Mutating a nanobody against a dinitrogenase cofactor biosynthesis domain

The target is a dinitrogenase iron-molybdenum cofactor biosynthesis domain-containing protein from the TACK group.

Target sequence: MPIRVAVATDDGKSLYDKLFHSAKFFAIYDILGKSPTKVEMRVNTRRESKSAASVLEILRDCEVLIAKRFDSKLKELVEARGIITVETTKDDVESAVLEVAENISRLSE

Starting nanobody, numbered sequentially along the chain: QLQLVESGGGLVQAGGSMRLSCAASRNIEGDHIGWHRQAPGKQRELVAKISRVLLYYADSVKGRFTISRDNTKNTVYLQMNSLKVEDTAVYYCAAFNSAYDEVYWGQGTQVTVSS

Predicted complex (target, then binder):
Amino acid sequence: MPIRVAVATDDGKSLYDKLFHSAKFFAIYDILGKSPTKVEMRVNTRRESKSAASVLEILRDCEVLIAKRFDSKLKELVEARGIITVETTKDDVESAVLEVAENISRLSE
Amino acid sequence: QLQLVESGGGLVQAGGSMRLSCAASRNIEGDHIGWHRQAPGKQRELVAKISRVLLYYADSVKGRFTISRDNTKNTVYLQMNSLKVEDTAVYYCAAFNSAYDEVYWGQGTQVTVSS
């Protein structure tokens, strides 16, 4: 079964440079083995919410969240649900997803 | 609803081994099960996760800890080897099932690693 990942982005190409939950979009990928496939772009309808956790309402199917930074309380809450948070240094969405795809194979070992 | 009971914690010398158990009150094959730990004054952190498709370990424990599941006993284990003083924490198991959209926690078990 593929692993679904969400990447914080404003344009679908570049990593959002601030907190995960305040990005305009989430780029959704499915990873099967080491092969990521772009599924869709989701509009972050919770971008203006007072609660960072409200983004989970649109990401319930995701097992990995990728961003440059996460709010610490959001990180704790999503990890309690078994969601993995990845803080990447990559600037490119596809590069960040490929990095995770390679590391998930190692994490699955 | 789900009840989780951790056991197996205690005092161990650095370099030693310990196995934690998390017994569940129902079948948990479809749940996301995680071991978390909280050291004094620190935020609780996910240490290891098992689901139907994914095994995950935090970098600080990779190669030393192994999560496993026995579905016939509704039990998840955390085998901890090469223990370090910094592994000292209360260890909790947690389960999440999307059908209930809630996280269920055990009460925790103390692990103390002495040098």

All structures and binding changes here are computed predictions, and none has been checked by measurement.

When you put Tyr56Phe into the binder, predicted affinity for the target holds about level. This CDR2 tyrosine rests against the target's Ile84, and phenylalanine does the same. The two differ only by a hydroxyl, which suggests that the ring supplies the useful contact. The starting design remains the current lead.

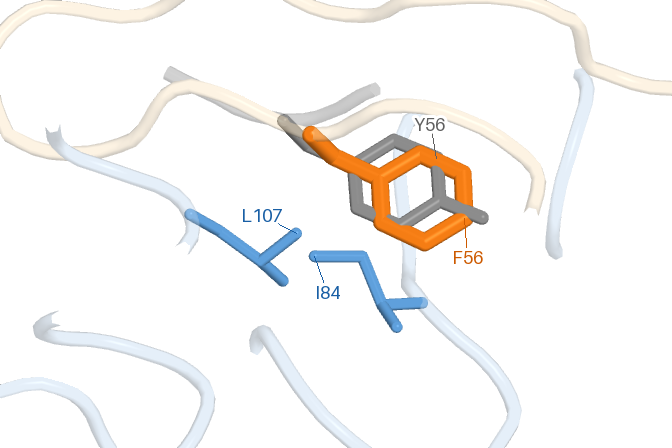
Tyr56Phe beside target Ile84 and Leu107, with the old side chain in gray, the new one in orange and target residues in blue. These views use one predicted model apiece and draw its polar contacts as dashes; the discussion ignores those that don't recur across predictions.

For Asp101Tyr, the binding outlook is likely negative. Asp101, in CDR3, forms a salt bridge with the target's Arg81, whereas the mutant has no reliably modelled binding position. Tyrosine is bulky and uncharged, so losing the charge pair is a reasonable explanation. The aspartate stays.

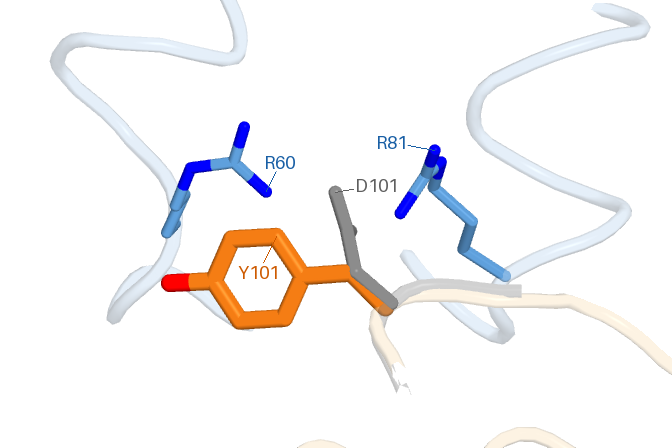
Asp101Tyr overlaid on the current lead's pose, with target Arg60 and Arg81.

Here's what Ser51Gly is predicted to do: it lowers affinity. Ser51 in CDR2 only grazes the target's Glu63, and the mutant cannot be placed with confidence, so the contacts explain little. Glycine removes a small polar side chain and frees up the backbone, either of which could matter.

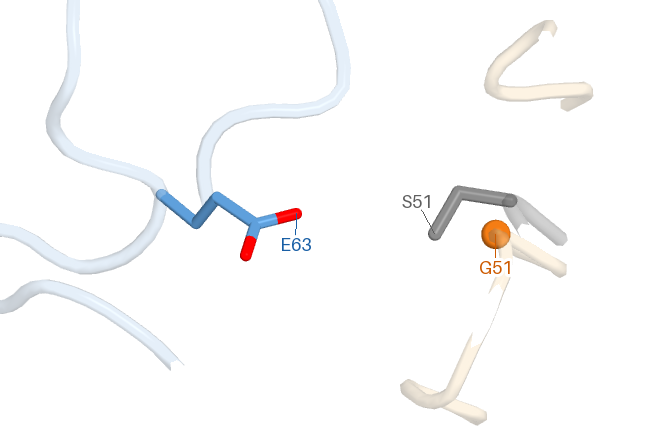
Ser51Gly next to target Glu63.

Leu55His with Asp101Gln is expected to weaken affinity greatly. In the current lead, CDR2's Leu55 brushes the target's Leu107 while Asp101 pairs with target Arg81. The mutant has no dependable bound structure. Glutamine gives up the charge and histidine makes a hydrophobic position more polar, but their shares of the loss can't be separated.

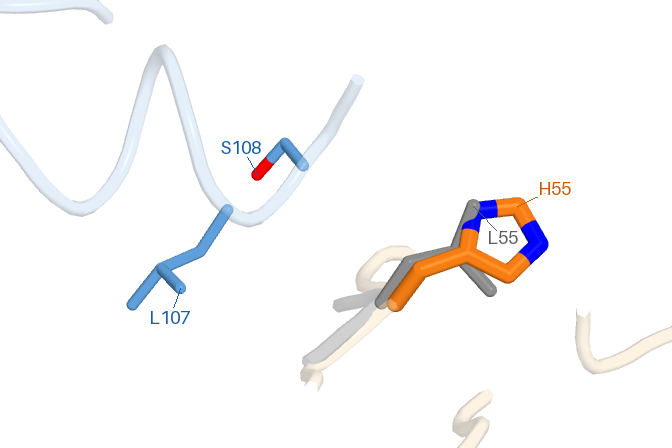
Leu55His overlaid on the current lead's pose, near target Leu107 and Ser108.

When you put Leu54Asp and Asp101Pro into the binder, predicted affinity falls sharply. Leu54 in CDR2 lies against the target's Ile84, where a carboxylate would probably be costly to bury. Proline cannot keep the salt bridge to target Arg81 and may also bend CDR3. Both explanations are inferences, since the mutant's placement is uncertain.

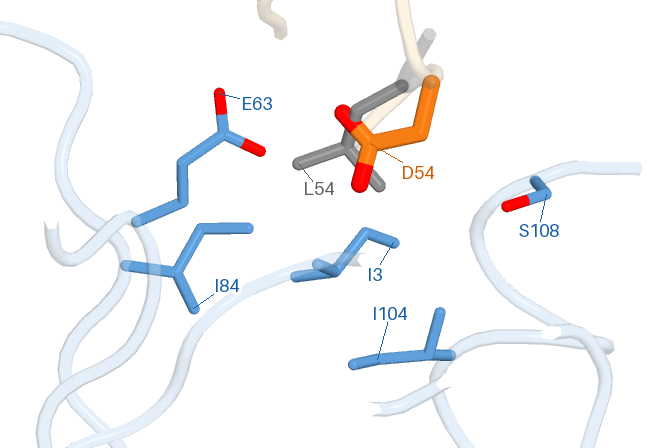
Leu54Asp overlaid on the current lead's pose, among target Ile3, Glu63, Ile84, Ile104 and Ser108.

The computed binding outlook for Phe96Glu is strongly negative. Phe96 in CDR3 leans on the target's Arg81, and the glutamate mutant finds no convincing fit. You might expect an acid to suit an arginine, but arginine also offers a flat guanidinium group and a hydrocarbon stem for a ring to cover. That packing appears to matter more here than an opposite charge.

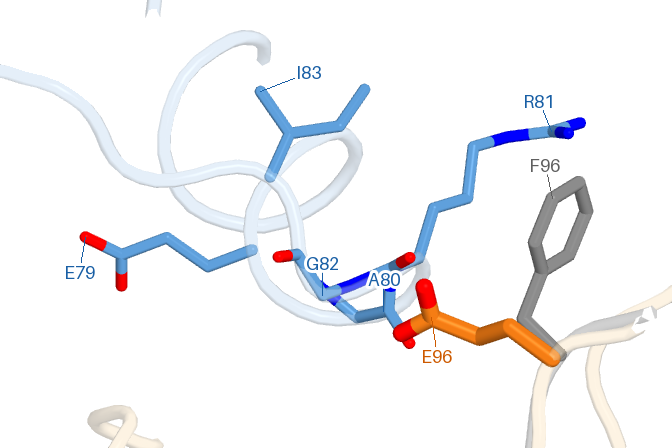
Phe96Glu overlaid on the current lead's pose, with target Glu79, Ala80, Arg81, Gly82 and Ile83.

Here's what Tyr56Ile plus Tyr57Leu does: it lowers predicted affinity by a lot. Of these CDR2 tyrosines, Tyr56 contacts the target's Ile84 and Tyr57 has no consistent partner on the target. The mutant's bound position is unresolved. Position 56 may need a ring, given that phenylalanine is tolerated, or Tyr57 may support the loop's shape.

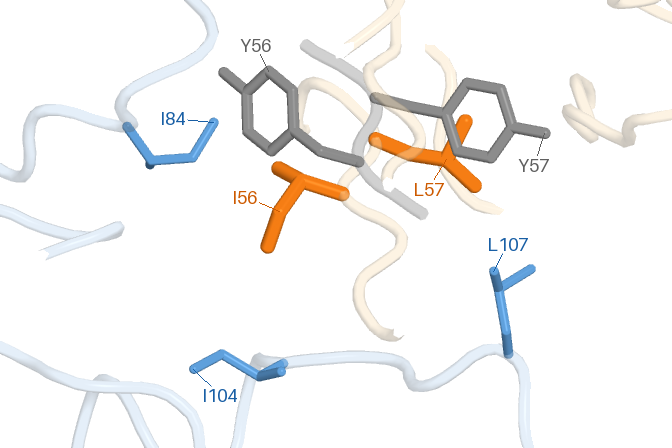
Tyr56Ile and Tyr57Leu with target Ile84, Ile104 and Leu107.

Phe96Gln weakens predicted affinity for the target. The ring that covers target Arg81 is gone, and no trustworthy complex emerges. The penalty is smaller than with glutamate, which suggests that losing the ring is one cost and placing a negative charge here is another.

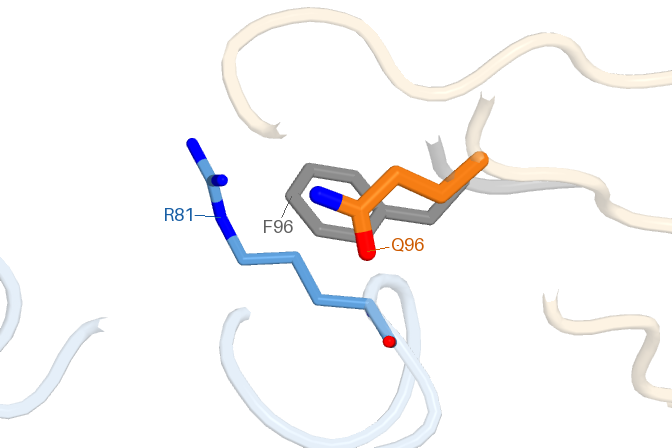
Phe96Gln overlaid on the current lead's pose, beside target Arg81.

When you put Val53Tyr and Asp101Glu into the binder, affinity is expected to fall. Val53 in CDR2 makes only glancing contact with the target's Glu63, and the mutant can't be positioned reliably. Glutamate retains the charge that pairs with target Arg81, so the trouble may be its extra length, the bulk of tyrosine at 53, or both.

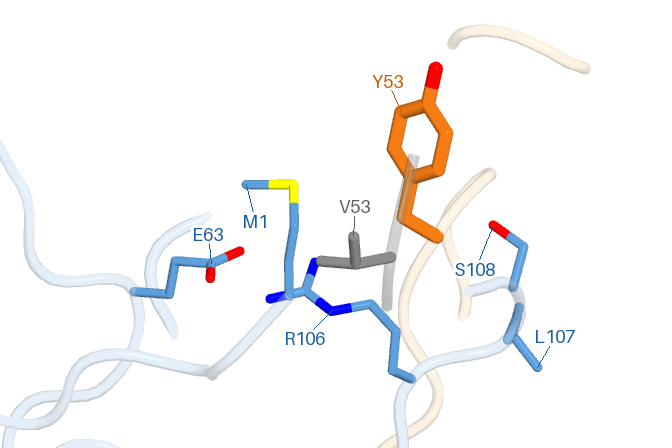
Val53Tyr with target Met1, Glu63, Arg106, Leu107 and Ser108.

For Arg52Leu with Phe96Tyr, the binding outlook is likely positive. Arg52 in CDR2 has no stable contact with the target, while leucine lightly touches target Met1 and Leu107. Tyr96 keeps a ring against target Arg81. Elsewhere in the binder, Ser51 gains a hydrogen bond to target Glu63, Val53 meets target Ile3, and Asp101 settles against target Arg60.

Leucine may let CDR2 sit more comfortably on a hydrophobic patch, though neither mutation is tested alone. Both are carried forward, and this mutant becomes the current lead.

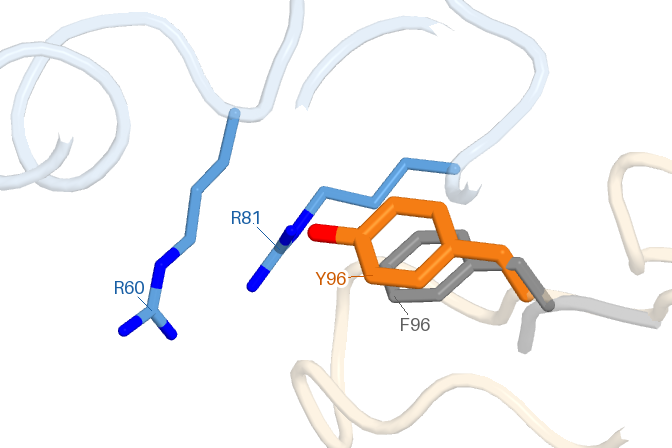
Phe96Tyr beside target Arg60 and Arg81.

Here's what His32Thr plus Val53Arg is predicted to do: it lowers affinity. His32 in CDR1 sits against the target's Glu63, whereas threonine only skims target Arg81 and Gly82. Val53 nestles among target Met1, Ile3 and Glu63. Arginine trades that packing for a salt bridge to Glu63 and hydrogen bonds to the target backbone at Met1 and Pro2, keeping the backbone bond to target Leu107.

However, it also brings positive charge close to target Arg106. Although binder Lys62 gains a hydrogen bond to target Asn103, the binder's Ser51, Leu54 and Asp101 lose their respective interactions with target Glu63, Ile104 and Arg60. The new polar contacts apparently don't cover those costs, and neither mutation is kept.

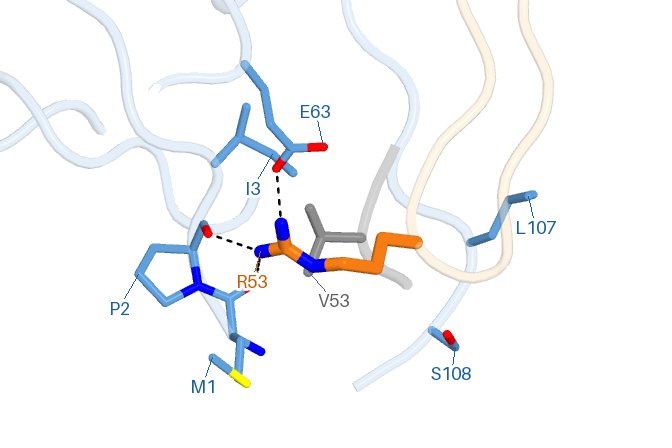
Val53Arg among target Met1, Pro2, Ile3, Glu63, Leu107 and Ser108.

Leu55Ile with Ser98Pro improves predicted affinity. Ile55 stays against the target's Leu107, though this model lacks leucine's backbone hydrogen bond to target Ser105. In CDR3, Ser98 simply rests on target Arg60, while the mutant hydrogen-bonds to it through the backbones of Pro98 and Ala99. Binder His32 also gains a hydrogen bond to the backbone of target Arg81, and Asp101 gives up a salt bridge with target Arg60.

Proline restricts the backbone and may hold CDR3 in a useful shape, but the credit belongs to the pair. Both mutations join the current lead.

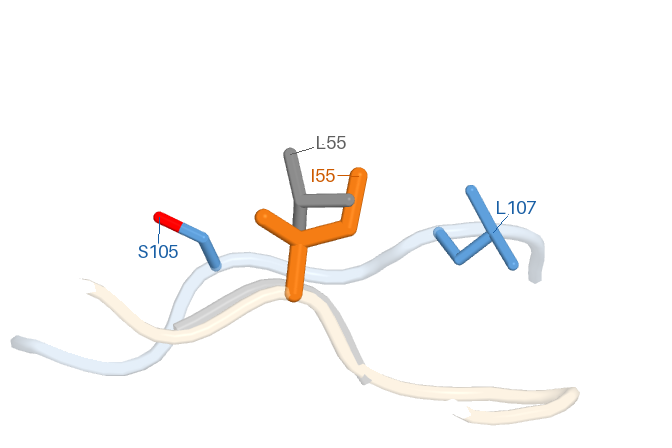
Leu55Ile next to target Ser105 and Leu107.

When you put Leu52Phe and Val103Thr into the binder, predicted affinity drops steeply. Phe52 contacts the target's Met1 just as leucine does. Val103 in CDR3 presses against target Arg81, but the similarly sized, more polar threonine hardly engages it or neighboring Ala80. Binder Leu54 picks up target Ile84, while the hydrogen bonds from His32 to target Arg81 and from Ala99 to target Arg60 disappear. This points to a looser fit around CDR3, although either mutation could cause it.

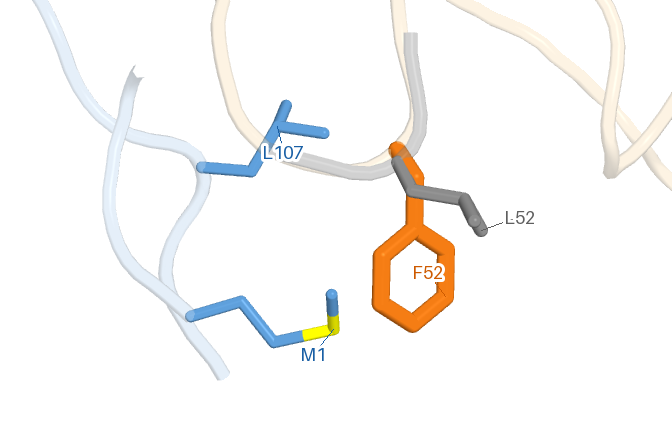
Leu52Phe beside target Met1 and Leu107.

For Leu54Met, the binding outlook is likely positive. In the current lead, Leu54 touches the target's Ile3 and Ile104, while methionine lies against target Ile3, Glu63 and Val64. Its longer, unbranched side chain probably follows this surface better while staying hydrophobic. As a lone mutation it can take the credit, and it is added to the current lead.

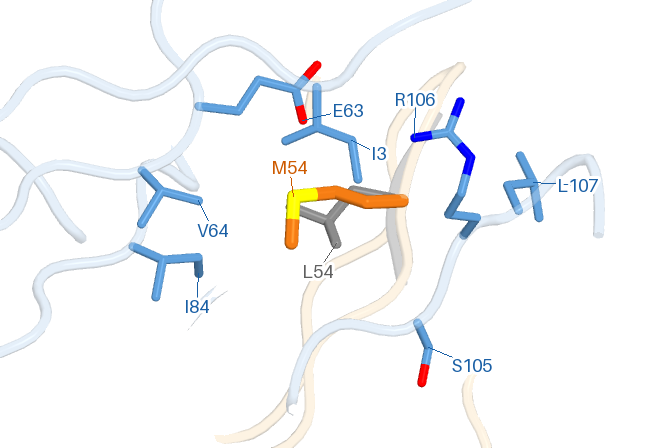
Leu54Met among target Ile3, Glu63, Val64, Ile84, Ser105, Arg106 and Leu107.

Here's what Ser51Tyr plus Tyr96Lys does: it lowers computed affinity severely. The current lead uses Ser51 to hydrogen-bond with target Glu63 and Tyr96 to cover target Arg81. The mutant yields no credible bound arrangement. Lysine would put a positive charge beside that arginine, and tyrosine may be too large for position 51.

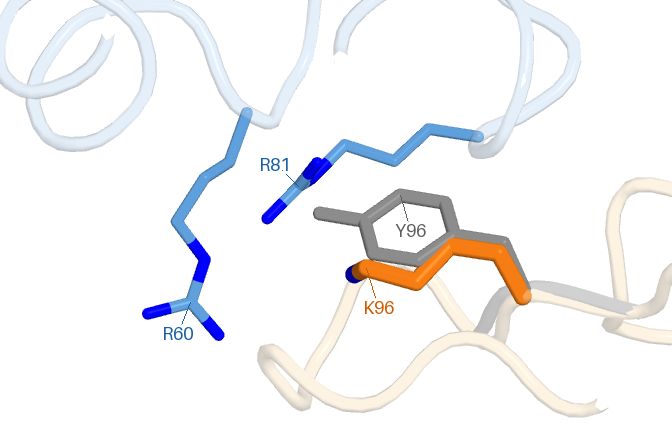
Tyr96Lys overlaid on the current lead's pose, with target Arg60 and Arg81.

Ser51Tyr on its own greatly weakens predicted affinity. Serine's hydrogen bond to the target's Glu63 gives way to a faint contact. Binder Lys49 loses its salt bridge to the same glutamate, and His32 loses both its packing there and its bond to the backbone of target Arg81. New framework contacts appear, from His36 and Leu46 to target Glu79 and from Gln43 to target Ser72. The large ring seems to push the binder into a different seating.

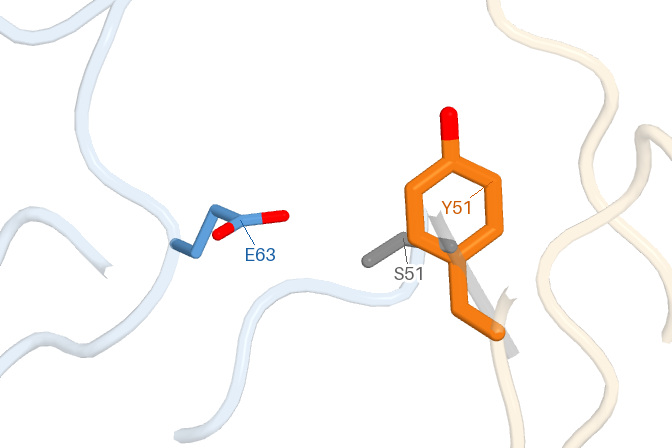
Ser51Tyr next to target Glu63.

When you put Tyr56Thr and Ala99Ser into the binder, modelled affinity falls. Thr56 still reaches the target's Ile84 and Ser99 keeps the backbone bond to target Arg60, so the direct contacts don't explain it. What goes missing is the backbone pairing of binder Val53 with target Leu107 and of Ile55 with target Ser105, both present in the current lead. The ring at 56 may help keep CDR2 aligned, though Ala99Ser could contribute.

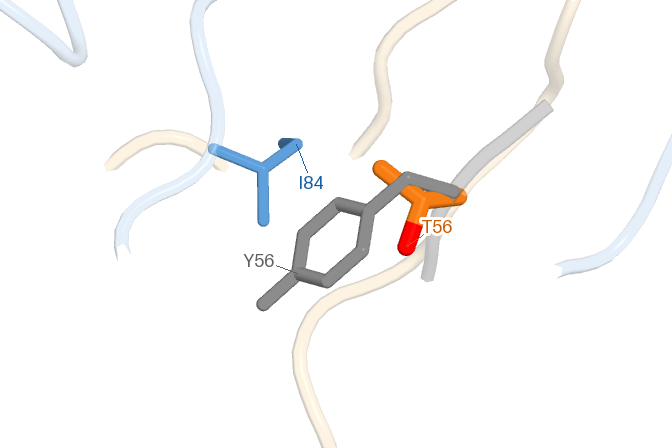
Tyr56Thr beside target Ile84.

For Val53Asp with Tyr96Asp, the predicted binding outlook is strongly negative. Val53 sits against the target's Met1 and Ile3, and Tyr96 against target Arg81. With aspartates there, no well-defined complex is predicted. Short, charged side chains probably replace that packing poorly, in line with the result for Phe96Glu.

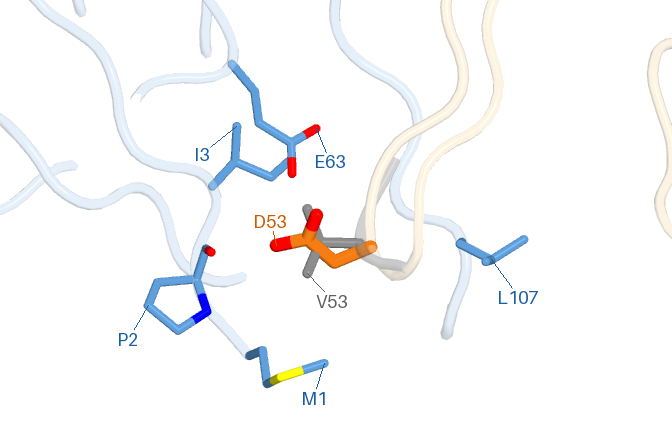
Val53Asp overlaid on the current lead's pose, among target Met1, Pro2, Ile3, Glu63 and Leu107.

The best design overall carries Arg52Leu, Leu54Met, Leu55Ile, Phe96Tyr and Ser98Pro. It is predicted to bind far better than the starting nanobody, and its interface is modelled with confidence.

Final sequence: QLQLVESGGGLVQAGGSMRLSCAASRNIEGDHIGWHRQAPGKQRELVAKISLVMIYYADSVKGRFTISRDNTKNTVYLQMNSLKVEDTAVYYCAAYNPAYDEVYWGQGTQVTVSS

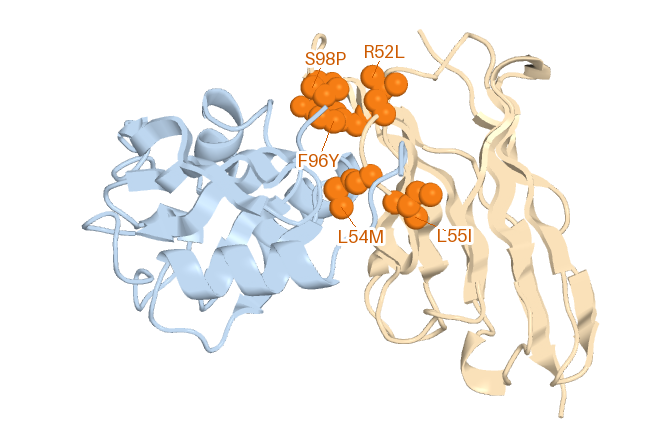
The whole final complex, with the target in pale blue, the binder in pale orange and side chains that differ from the start as orange spheres.

Against this target, the predictions favor a hydrophobic CDR2. The binder's Leu52, Val53 and Met54 cover the patch around target Met1, Ile3 and Val64, while Ile50 and Ile55 meet target Leu107. Backbone hydrogen bonds from positions 53 and 55 tie this stretch to target Leu107 and Ser105. Position 56 seems to want an aromatic ring on target Ile84, with the hydroxyl optional. Target Glu63 is best served by a small hydrogen-bonding serine at binder position 51, supported by Lys49 and His32.

Around target Arg81, they favor an aromatic residue at binder position 96, aspartate at 101 for the salt bridge, and valine at 103. The backbone of binder Pro98 and Ala99 engages target Arg60, and framework Leu46 and Trp105 rest on target Glu79 and Ala80.

The predictions argue against glycine or bulk at 51, swapping the ring at 96 for a polar or charged side chain, and giving up Asp101. Charges at 53 or 54 and threonine at 103 also look unfavorable, though that evidence comes only from paired mutations.